# A nanobody against demethylrebeccamycin-D-glucose O-methyltransferase

Let's begin with a glutamate. It sits on a loop of our target, demethylrebeccamycin-D-glucose O-methyltransferase, and places a negative charge right beside a greasy patch of proline, phenylalanine and methionine. Our binder, a nanobody, faces both kinds of chemistry.

Here is the target: MTKTRIIETNQGIQGELNVTVYDQMMKRLRDKGWMETSQIIKSGIDKGLALEVGPGPGYLGLEWLKKTSNTQLMALDVSPDMIQLAEKNAQEYGLYQRVSYVLGNALSMPFEDEMYDAVFSSGSLHEWEEPQKVFNEINRVLKPGGLYFIGDLRRDMNLLLRWFLIWSTKPKEIIPGLITSIQASYTLKEIIDILQESQLQPTSVKKDPIGLSVIGRKVK

And here is the starting nanobody: QLQLVESGGGLVQPGGSLRLSCEASGFGYSIIYSGWYRQAPGKQRELVAFITDKGGTLYADSVKGRFTISRDNAKNTVYLQMNSLRPEDTAIYYCATLASSRSDPRSARTYWGKGTPVTVSS

Every structure and outcome we discuss is computed, and none has been confirmed by experiment. Residues are numbered sequentially along each chain, so antibody numbering conventions don't apply. Each step makes a mutation in the parent sequence, meaning the best design so far, and is compared with it.

## CDR1 and the target's strands

We start with Y33I, which is computed to be negative for binding. The binder's tyrosine lies against target M74 and M115, while isoleucine reaches only M74. Methionines sit well against aromatic rings, and the shorter, branched side chain probably cannot span the pair. Y33 stays.

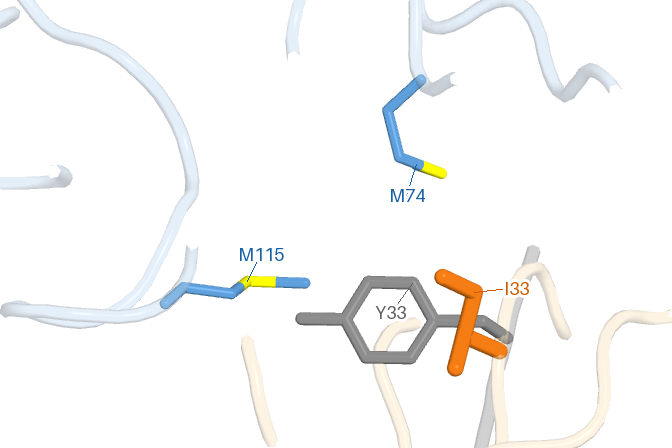
Y33I beside target M74 and M115, with the old side chain in gray, the new one in orange and target residues in blue. Dashes in these pictures mark polar contacts in a single prediction; the text follows the consensus of the predictions, so the two can differ.

Next door, under the I32S variant, interaction with the target is predicted to be disfavoured. Isoleucine rests on target V102, whereas serine only grazes S100 and V102. Binder T110 gains a hydrogen bond to the backbone of target P110, but that apparently doesn't repay the lost nonpolar contact. We keep I32.

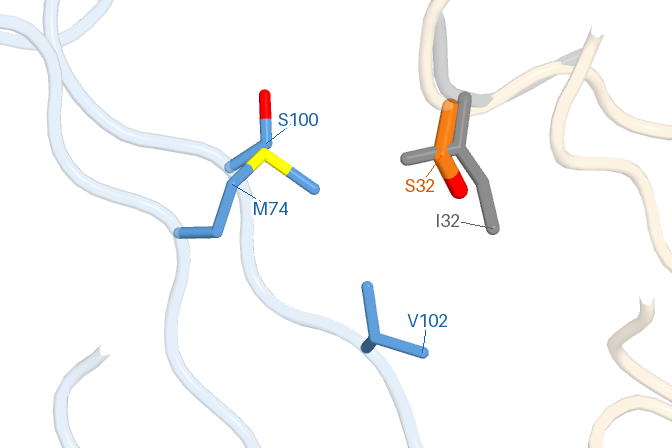
I32S with target M74, S100 and V102.

The sequence containing G28T is predicted to bind about as tightly as the parent sequence. Neither glycine nor threonine makes lasting contact with the target here, which fits the lack of an effect. The mutation is not carried forward.

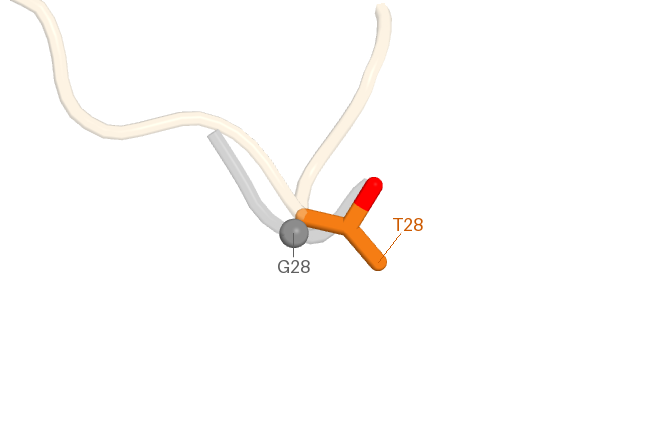
G28T, with no target residue close enough to be drawn.

## CDR3 and the glutamate's loop

Moving to CDR3, the prediction classes L98F as affinity-enhancing. Leucine touches target P110 and F111, and phenylalanine keeps both while extending to V102. Binder A108 loses its contact with target P110, but the broader ring seems to cover this hydrophobic patch well enough to compensate. L98F joins the parent sequence.

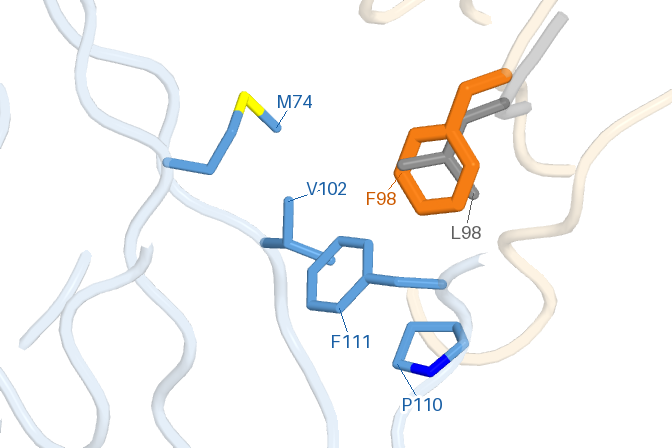
L98F among target M74, V102, P110 and F111.

If the binder takes on S103G, its engagement with the target is expected to be impaired. Neither residue holds a steady contact with the target, so the contacts don't explain this. Glycine may loosen the loop, though that is only a guess. S103 remains.

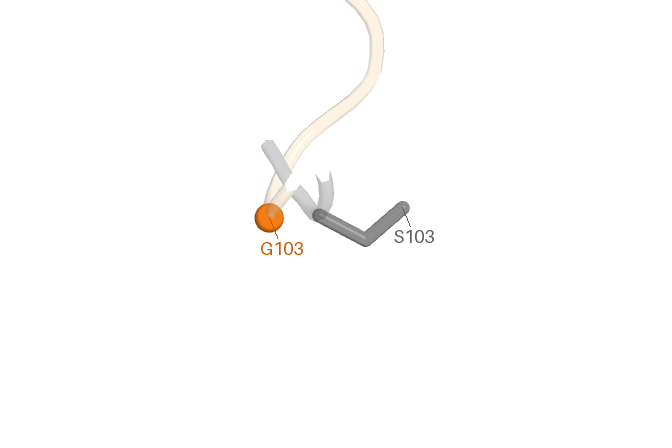
S103G, with no target residue within drawing distance.

Computed against the parent sequence, T110R is strongly negative for binding. The binder's threonine sits against target E112, our opening glutamate, and hydrogen-bonds to it. Arginine replaces that bond with a salt bridge and also reaches target M115. Elsewhere, binder F50, L58 and F98 pick up target Q72, T71 and M74, respectively.

That all sounds attractive, yet the prediction goes the other way. Perhaps a short hydrogen-bonding side chain fits here in a way that a long, flexible one cannot. We keep the threonine.

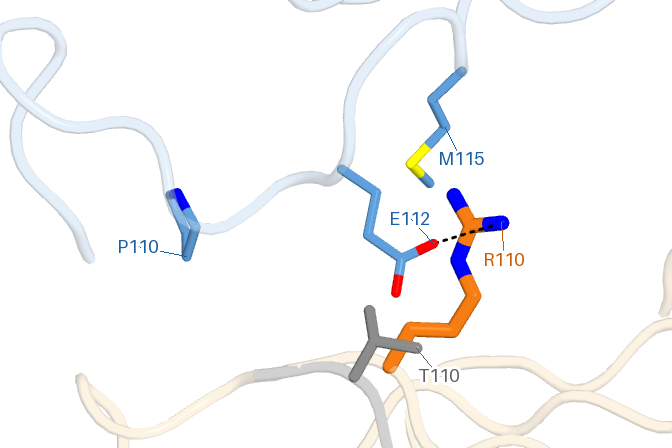
T110R with target P110, E112 and M115.

## Across the site: binder positions 58 and 110

With L58T, in CDR2, the modelled interaction is heavily disfavoured. Leucine lies across target G48, L49 and Q72, while threonine just brushes L49. Hydrogen bonds also disappear between the backbone of binder K54 and target Q97, and between binder R106 and the backbone of target V78. Losing bulk here may unsettle the wider interface, and the parent sequence stands.

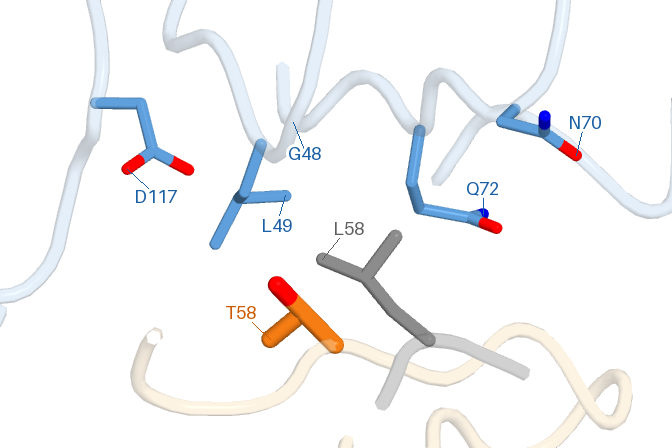
L58T near target G48, L49 and Q72.

Back in CDR3, the sequence containing T110Y is predicted to bind far more loosely. Tyrosine leans on target F111, E112 and M115, but threonine's hydrogen bond to E112 is gone. Notice the parallel with arginine: both larger residues touch more of the target, and both fare much worse. That suggests threonine's compact shape, its hydrogen bond, or both matter. T110 stays.

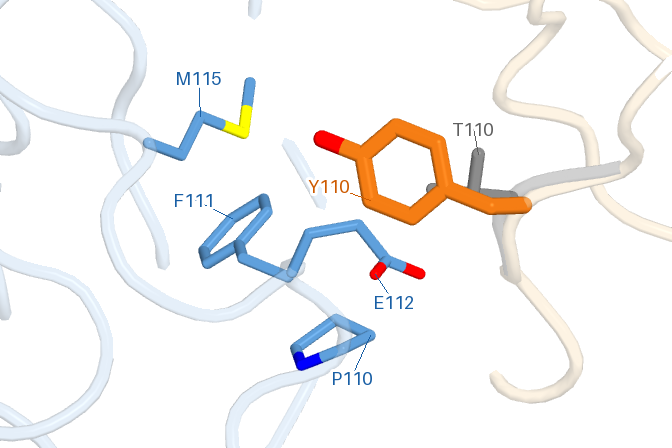
T110Y with target P110, F111, E112 and M115.

## The polar neighbours of CDR2

Our next step, T52N, falls in the affinity-enhancing class by prediction. Threonine only skims target Q72, Q97 and S100. Asparagine hydrogen-bonds to Q72 and to the backbone of Q97, presumably because its amide reaches a little farther. Nearby, binder F50 gains contact with target Q72 and M74, and binder L58 with target T71. We carry T52N forward alongside L98F.

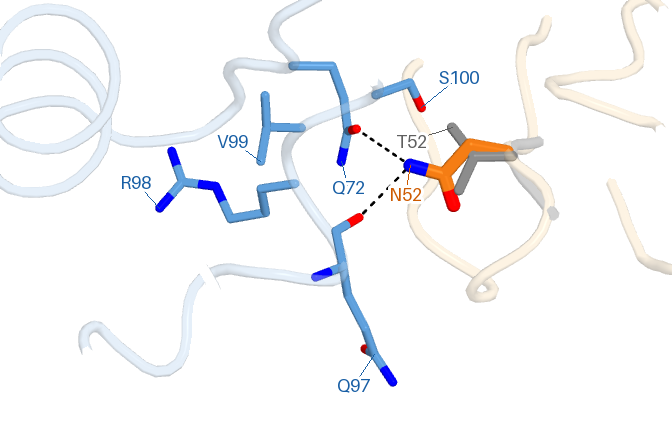
T52N facing target Q72, Q97 and S100.

If the binder now takes on L58Y, its modelled engagement is enhanced. Tyrosine keeps target G48 and L49, gives up T71 and Q72, and hydrogen-bonds to K143. The binder's framework joins in, with Y37 meeting target E112 and L47 meeting target M115.

There is a price: binder F50 loses target Q72 and M74, and binder N52 loses its bond to Q72. Taken with the threonine result, this suggests position 58 needs a substantial nonpolar body and can use a polar tip. L58Y enters the parent sequence.

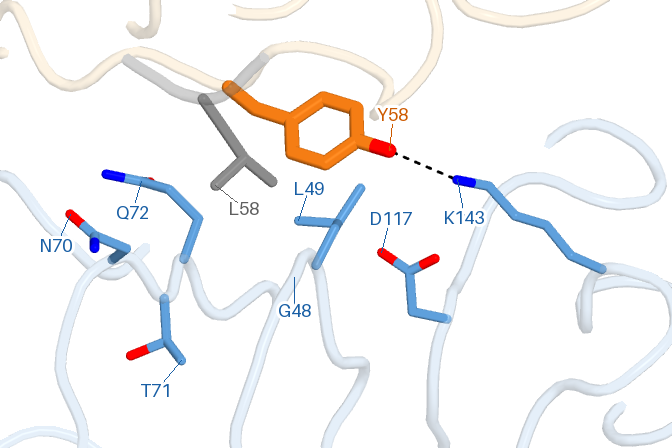
L58Y with target G48, L49, T71, Q72 and K143.

## The middle of CDR3

Computed against this updated parent sequence, P105R is flat for binding. Proline makes only glancing contact with target L103, and arginine settles against it. The closer contact brings no evident benefit, so P105 is retained.

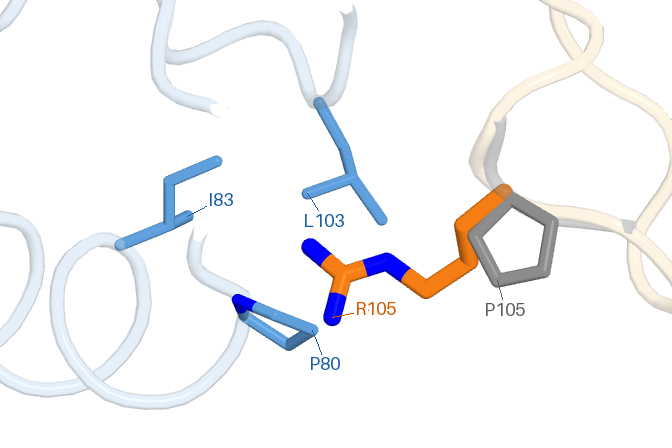
P105R near target P80, I83 and L103.

## CDR2 and CDR1 along the strands

Under the F50D variant, interaction is predicted to be severely disfavoured. The binder's phenylalanine rests against target L49. With aspartate, the nanobody cannot be placed reliably on the target, so we have no new contacts to read. A likely cause is the exchange of a hydrophobic ring for a small charged group beside a leucine. F50 stays.

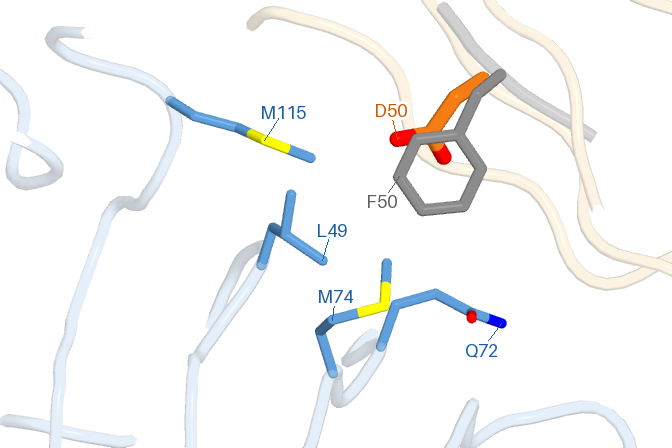
F50D laid onto the earlier design's pose, with target L49, Q72, M74 and M115.

The sequence containing N52E is expected to bind much more loosely. Asparagine hydrogen-bonds to the backbone of target Q97, while the glutamate variant yields no trustworthy arrangement of the complex. Glutamate is longer and negatively charged and, unlike asparagine or threonine, its side chain cannot ordinarily donate a hydrogen bond. Any of these differences could matter. We keep N52.

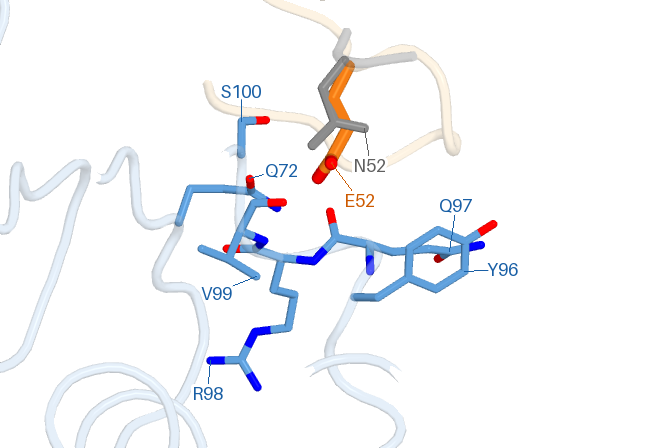
N52E laid onto the earlier design's pose, with target Q72 and Y96 through S100.

In CDR1, I32Y is classed as affinity-neutral in the prediction. By now, the isoleucine only lightly touches target M74, S100 and V102. Tyrosine sits against V102, and binder A108 regains target P110, without a net gain. Recalling serine, we might infer that some bulk helps here but more adds little. The parent sequence is unchanged.

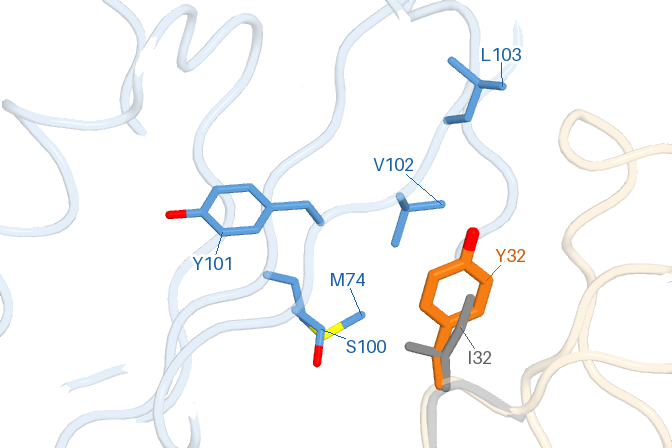
I32Y beside target M74, S100 and V102.

## The whole interface

The best design overall carries T52N+L58Y+L98F. It is predicted to bind far better than the starting nanobody, and its interface is modelled with confidence.

Here is its sequence: QLQLVESGGGLVQPGGSLRLSCEASGFGYSIIYSGWYRQAPGKQRELVAFINDKGGTYYADSVKGRFTISRDNAKNTVYLQMNSLRPEDTAIYYCATFASSRSDPRSARTYWGKGTPVTVSS

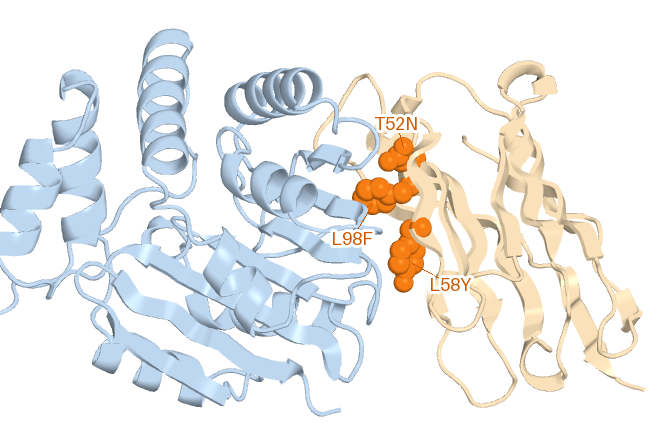
The final complex, with the target in pale blue, the binder in pale orange and the side chains that differ from the start as orange spheres.

So what does this target want? The predictions favour aromatic binder residues over its hydrophobic surface: Y33 on target M74 and M115, F50 on L49, and F98 on V102, P110 and F111. Binder Y58 does similar work on target G48 and L49 while bonding to K143, and position 32 accepts isoleucine or tyrosine.

They also favour compact, neutral hydrogen-bonding residues: binder N52 for the backbone of target Q97, and binder T110 for target E112. Binder K54 and R106 bond to the target's backbone, and framework Y37, L47 and W112 line the glutamate's loop, though no step tests them.

On these predictions, avoid shrinking binder positions 32, 33 and 58, placing acids at 50 or 52, or putting glycine at 103. And keep position 110 compact, however inviting a salt bridge to that glutamate looks.